User: The target is an anti-sigma factor antagonist from an Actinomycetota bacterium: MPWADDIAIFCQGRAMELDVSSRVGGSGARVNILRCSGNLDLETVDIFTGAALPLLETDGKPLIVDLSGVSFIDSMGLSGLIAALSHAREVELGLDLVVNTERVSRLLSLTGVDVLMPIHESLQGALASN

The starting minibinder is: MKKELIEKIRIYLLEDGTVVMVIKDEDGKETTYTFKTVEEFIKFFAENADEFFDALESFEEEQ

The predicted pose of the binder on its target:
């Protein structure tokens, strides 16, 4: 039944795609990965936080948020990232970002997000740190 | 009996506000959930989070 995968993507653009998976990090512990593709803005931020918060609160594993597929982030999207970090700190878990585009990296630097949470240029680098 | 392991969960937010969640198990079979709104997705995902995350498989890093 490939209906939803093929038809939904094929017939209409998507505002955001999230991929949730789990990997073994460099320490040997399990790490969740939330890969985001598309825009992170007012229309999409709620689905992002709706996925990220249960990963932190219910599963209780460190989270890597991979933004390598994100083409646009605005102030609402940044607020969502900061909310996820605040939650991670409340439950004493790590939250790392993967950013490999200059546009997103520059935005995070200008807003100071890069001081708040570790940023890696690749998923493999983020996994090695966990 | 053996539980099906989940390899990956994909979540699509479409431009009309529809959310589609596709769960791929270790055998490559896909199960699809469709939600009319983000709010419906969030409620469903949070309510079933324990079950989904217990089944979520940790993969070795790919080359």
């Amino acid at each position: 039944m490939p209906w939803a995968d093929d038809i939904a993507i094929f017939c209409q653009g998507r505002a955001m795609e999230l991929d949730v998976s789990s990997r073994v990090g460099g320490s040997g512990a399990r790490v969740n990965i939330l890969r985001c593709s598309g825009n992170l803005d007012l229309e999409t931020v709620d689905i992002f936080t709706g996925a990220a918060l249960p990963l932190l609160e219910t599963d209780g594993k460190p989270l890597i948020v991979d933004l390598s597929g994100v083409s646009f982030i605005d102030s609402m999207g940044l607020s969502g990232l900061i909310a996820a970090l605040s939650h991670a700190r409340e439950v004493e878990l790590g939250l790392d970002l993967v950013v490999n585009t200059e546009r997103v990296s520059r935005l995070l630097s200008l807003t100071g997000v890069d001081v708040l949470m570790p940023i890696h240029e690749s998923l493999q680098g983020a996994l090695a740190s966990n | 009996m053996k539980k099906e392991l989940i390899e990956k969960i994909r979540i699509y937010l479409l431009e009309d506000g529809t959310v589609v969640m596709v769960i791929k198990d270790e055998d490559g079979k896909e199960t699809t959930y469709t939600f009319k709104t983000v709010e419906e997705f969030i409620k469903f995902f949070a309510e079933n989070a324990d079950e989904f995350f217990d089944a979520l498989e940790s993969f070795e890093e790919e080359q």

Where do they meet?

Reply: The binder's first strand pairs with a target strand, with binder I9, I11 and L13 making backbone hydrogen bonds along target A15 to V20. The binder's helix lays V38, F41, I42, F45 and F53 against the target helix spanning D46 to D59. All structures and outcomes here are computed, not measured.

User: Each round is compared with the baseline, the best design so far. What do I11Q and F45Q do?

Reply: They are predicted to weaken binding greatly. Binder I11 rests against target L18 and I47, and binder F45 against target A51 and P54. With both glutamines, the binder cannot be placed reliably. Polar amides probably suit these greasy surfaces poorly, though neither mutation is isolated.

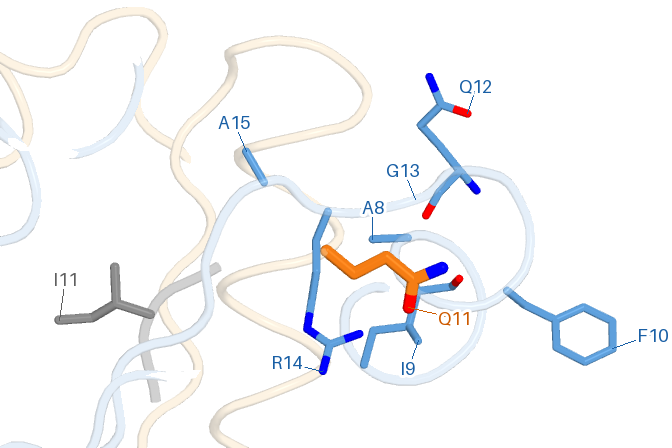
I11Q overlaid on the earlier pose near target I9, F10 and R14, with the old side chain gray, the new one orange and target residues blue. The close-ups each come from a single predicted structure, whose polar contacts are dashed; the description keeps to bonds found in a majority of the models.

User: What about I11F alone?

Reply: It comes out far behind in the prediction, with no dependable binding mode. Phenylalanine keeps this strand position hydrophobic, so the space beside target L18 and I47 seems to require isoleucine's size or branched shape too.

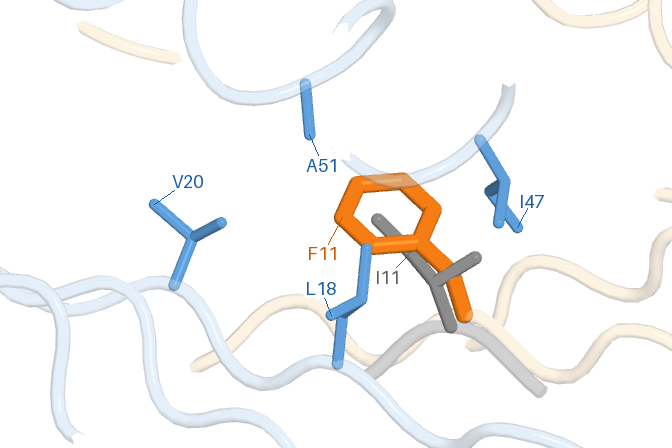
I11F beside target L18, V20, I47 and A51.

User: And F53M, in the helix?

Reply: This is predicted to strengthen binding and becomes the baseline. Phenylalanine touches target P54, L55, T58 and D59. Methionine keeps L55 and D59 and trades the others for V20 and N32, perhaps because a flexible chain reaches further between the target's helix and strands.

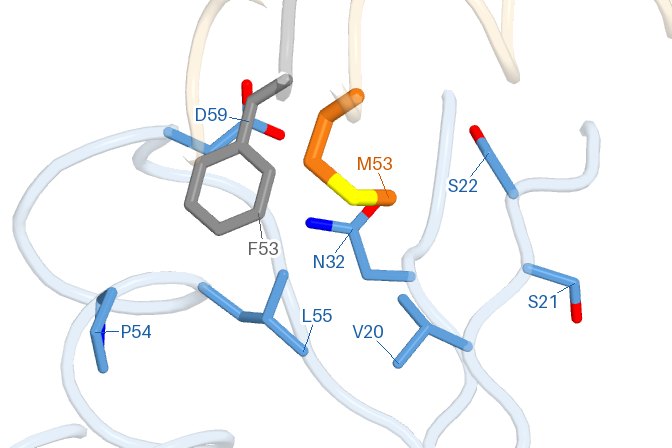
F53M among target V20, N32, P54, L55 and D59.

User: How do R10H and I11E fare?

Reply: They are expected to hurt badly. Binder R10 lies against target D19 in the baseline, but the variant has no trustworthy placement. A charge in the hydrophobic spot held by binder I11 is a plausible cause, although the histidine may contribute.

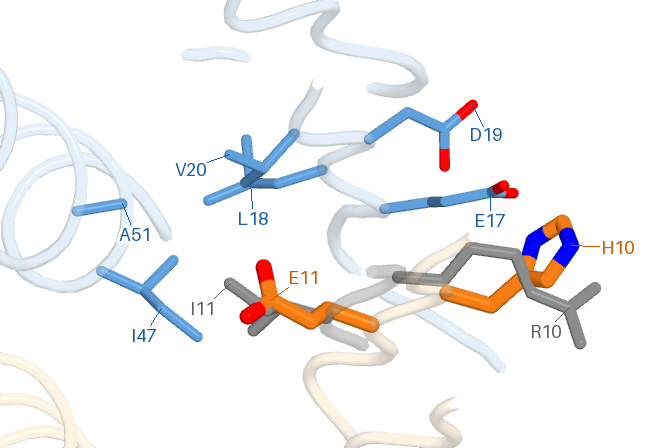
R10H and I11E overlaid on the earlier pose, near target E17, L18, D19 and I47.

User: What happens with I11Y and V20F?

Reply: The pair is predicted to impair binding severely, leaving the complex uncertain. Binder V20, on the second strand, only grazes target I9 beforehand. Since a ring at binder position 11 already fares poorly alone, tyrosine could be enough to explain this.

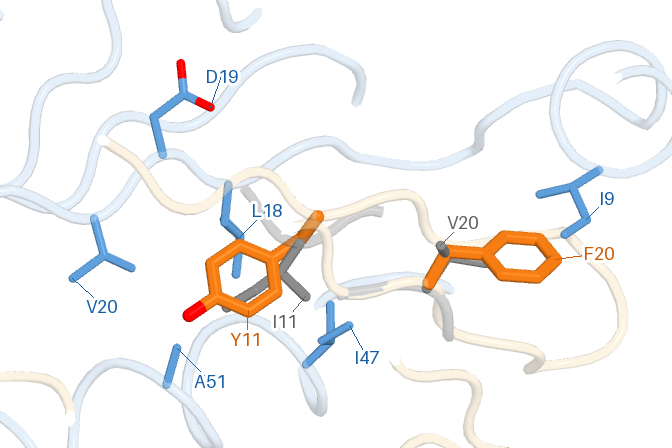
I11Y and V20F overlaid on the earlier pose, near target I9, L18 and I47.

User: And the loop mutation D16N?

Reply: Predicted binding is about unchanged, so the baseline stays. The aspartate just brushes target Q12, and asparagine has no lasting contact, suggesting that this charge matters little.

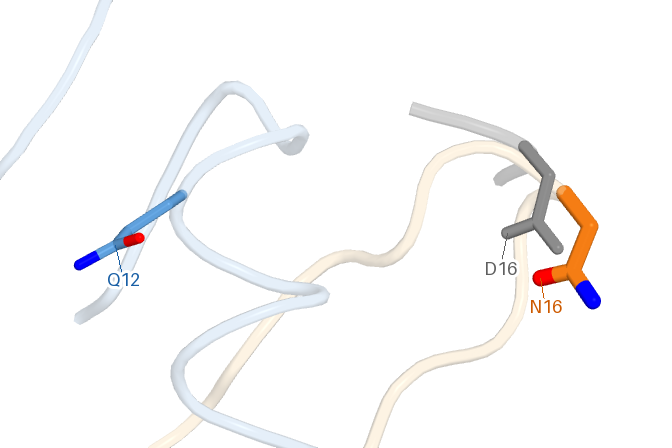
D16N near target Q12.

User: What does R10Y do?

Reply: It comes out behind in the prediction. Tyrosine still lies against target D19, but binder I9 loses its packing with target V20, and binder E60 its salt bridge to target R30. A positive side chain probably suits this acidic stretch of target strand better.

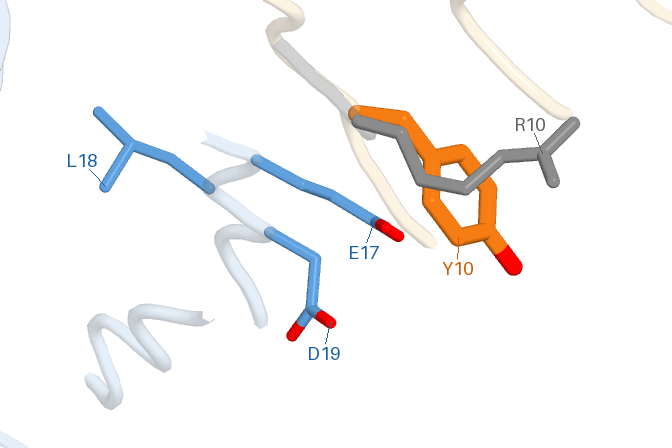
R10Y opposite target E17, L18 and D19.

User: How about E60D, near the helix's end?

Reply: It is expected to help and is carried forward. Aspartate keeps the salt bridge to target R30 and now also nestles against R23 and R30, so the shorter acid may fit more snugly. Elsewhere, binder D50 gains a hydrogen bond to the backbone of target D59, though this brings like charges close.

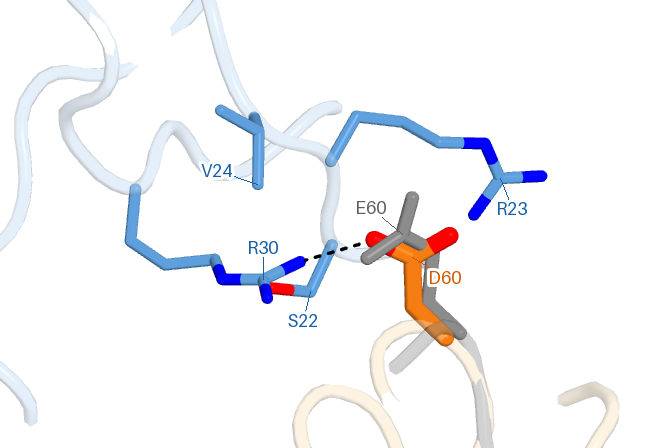
E60D beside target R23 and R30.

User: What about R10E with E57K?

Reply: Binding is predicted to weaken sharply, and no credible arrangement emerges. Both mutations reverse a charge, putting an acid near target D19 and a base where the binder's helix meets target R30. Repulsion at either site could be responsible.

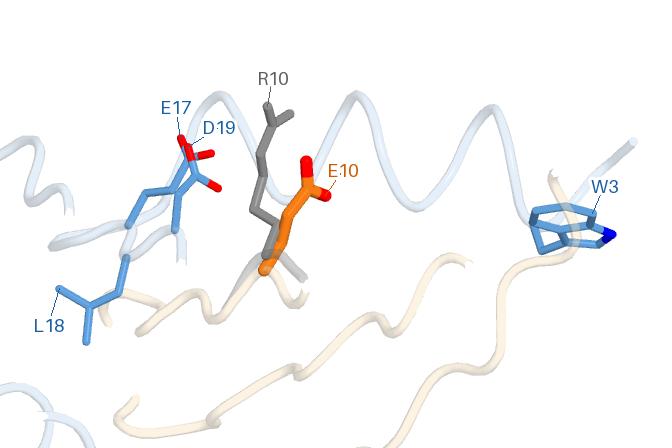
R10E near target W3, E17, L18 and D19.

User: And E57I with D60Q?

Reply: They fall far behind in the prediction. Isoleucine still touches target R30, but glutamine loses the salt bridge to it and only skims target S22 and R23. Binder E61 loses its bridge to R30 as well. This basic patch appears to need acidic partners.

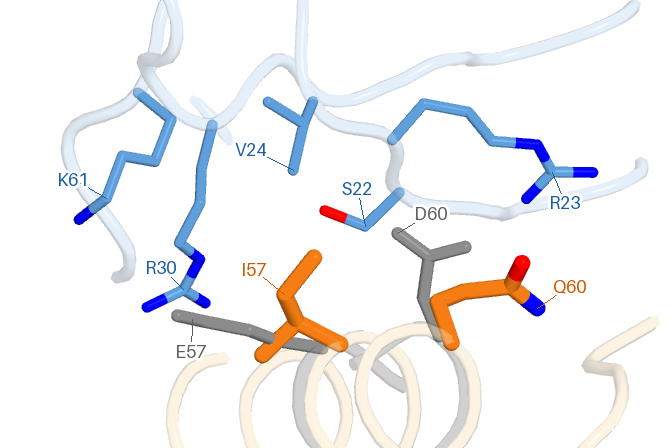
E57I and D60Q near target S22, R23 and R30.

User: What does E57D do alone?

Reply: It is predicted to impair binding. Aspartate stays against target R30 and even adds salt bridges to R30 and K61 and a hydrogen bond to S22. However, binder M53 loses target N32, and binder D50 loses its hydrogen bond to target D59. Those losses may outweigh the gains, but the contacts give no clear explanation.

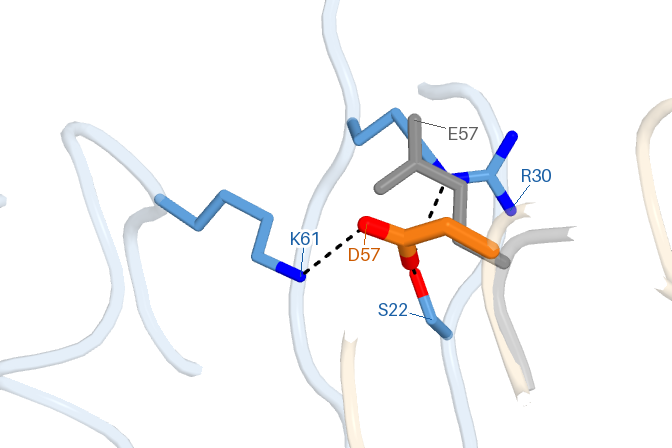
E57D among target S22, R30 and K61.

User: How do L14F and A46R fare?

Reply: Together they come out ahead in the prediction, and both join the baseline. At the end of the first strand, leucine's glancing contacts give way to phenylalanine packing against target I9, F10 and R14. In the helix, arginine keeps alanine's contact with target P54 and adds a salt bridge to target E57. Either or both could supply the gain.

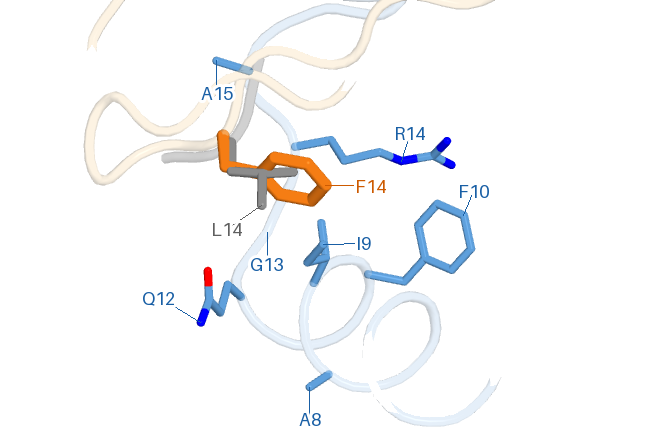
L14F beside target I9, F10 and R14.

User: And A49Y, in the helix?

Reply: It is expected to hurt. Alanine touches target T58, whereas tyrosine leans on target P54 and L55. Binder F45 loses target L55 and binder D50 loses target T58, suggesting that the ring crowds its neighbours.

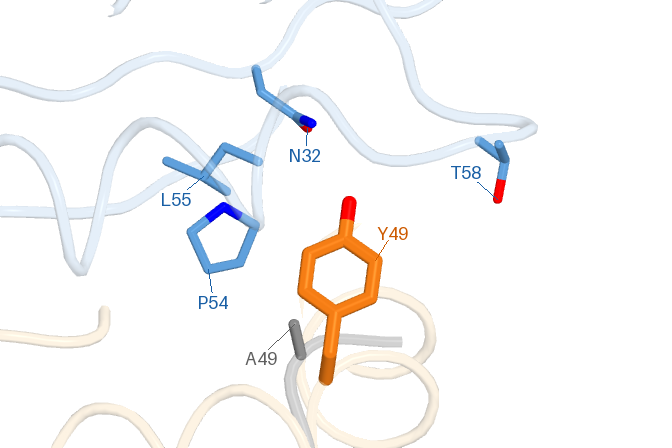
A49Y near target P54, L55 and T58.

User: What about M1N?

Reply: The prediction is essentially level, and the mutation is not kept. Neither residue at the binder's tip holds a contact with the target. Binder F14 loses target F10, so that contact may be dispensable.

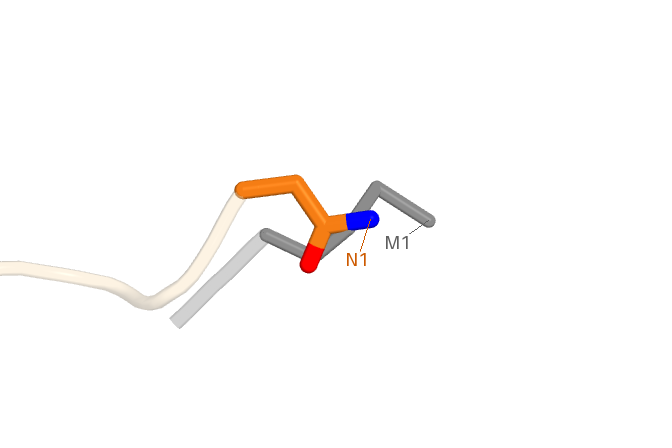
M1N, with no target residue close enough to show.

User: What happens with I9Y?

Reply: It is predicted to weaken binding greatly. Binder I9 pairs with the backbone of target V20, and with tyrosine the binder's position becomes uncertain. Tyrosine could make the same backbone bond, so its bulk is the likelier problem.

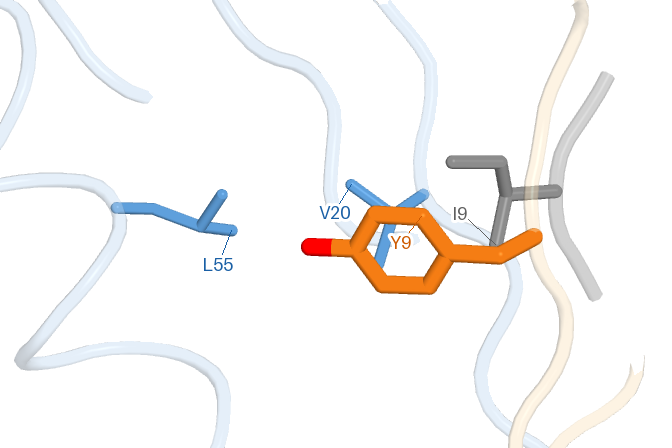
I9Y beside target V20 and L55.

User: And R10K, K43A, F45W and D50S together?

Reply: The set is predicted to improve binding and becomes the baseline. On the strand, lysine forms a salt bridge with target E17 and rests on D19, both of which arginine only brushes by this stage. In the helix, tryptophan keeps target A51 and P54, trades L55 for V20, and donates a hydrogen bond to A51's backbone, which phenylalanine's ring cannot do. Serine gives up packing against target T58 but removes a negative charge near target D59. Binder position 43 has no stable contact either way. No single mutation can take the credit.

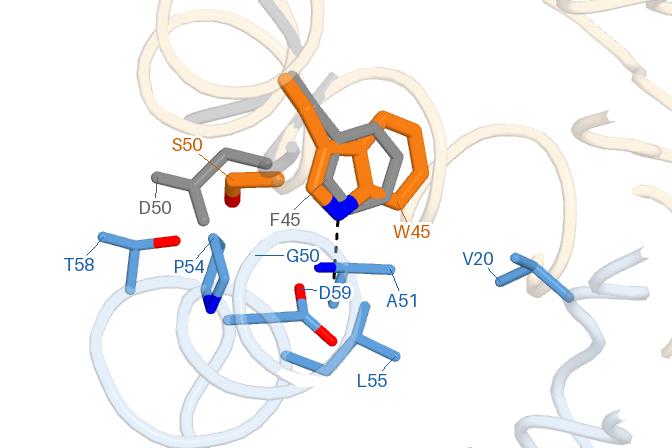
F45W and D50S near target V20, A51, P54, T58 and D59.

User: What do I9P and I42S do?

Reply: They are expected to hurt severely, with no reliable complex. Proline lacks a backbone NH and probably disrupts strand pairing at target V20, while serine removes the hydrophobic bulk that the binder's helix sets against target G50. Their effects cannot be separated.

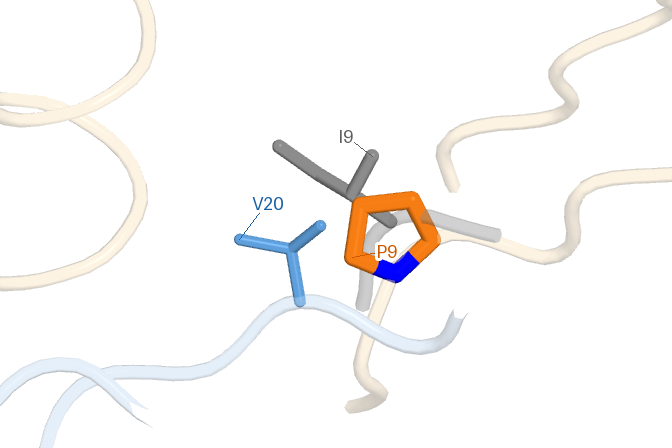
I9P overlaid on the earlier pose beside target V20.

User: How about I9Q with M53S?

Reply: This pair lands far behind in the prediction, without a convincing placement. In the baseline, binder I9 and M53 both press against target V20, and the methionine also reaches target N32, L55 and D59. Polar replacements likely undo that shared packing.

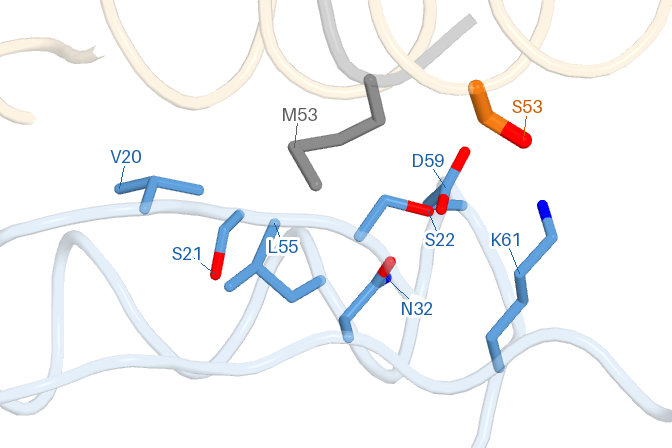
M53S overlaid on the earlier pose among target V20, N32, L55 and D59.

User: Which design is best overall?

Reply: The one carrying R10K, L14F, K43A, F45W, A46R, D50S, F53M and E60D. It comes out far ahead of the start in the prediction, with a confidently modelled interface.

Its sequence is: MKKELIEKIKIYLFEDGTVVMVIKDEDGKETTYTFKTVEEFIAFWRENASEFMDALESFDEEQ

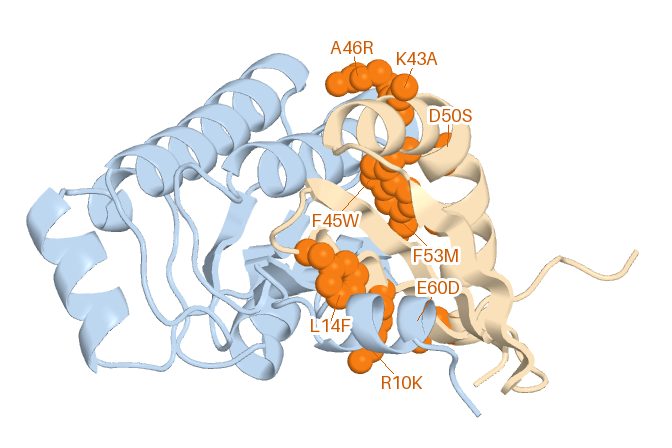
The final complex, with the target pale blue, the binder pale orange and side chains that differ from the start as orange spheres.

User: What does this target want from a binder?

Reply: The predictions favor a strand paired along target A15 to V20, with isoleucine at binder positions 9 and 11 and a positive residue at 10, facing target E17 and D19. Binder L13, V19, V38 and F41 cover target I47, though no round varies them.

On the binder's helix, they favor an aromatic residue at 45 and methionine at 53, both reaching toward target V20, then acids facing target R30: glutamate at 57 and aspartate at 60. Binder F14, W45, R46 and S50 are supported only in combination with other mutations.

They disfavor rings at binder positions 9 and 11, tyrosine at 10 or 49, and shortening binder E57. On the evidence of paired mutations, it is also best to avoid polar residues in the hydrophobic contacts, proline in the pairing strand, and removing or reversing the charges that face target D19 and R30.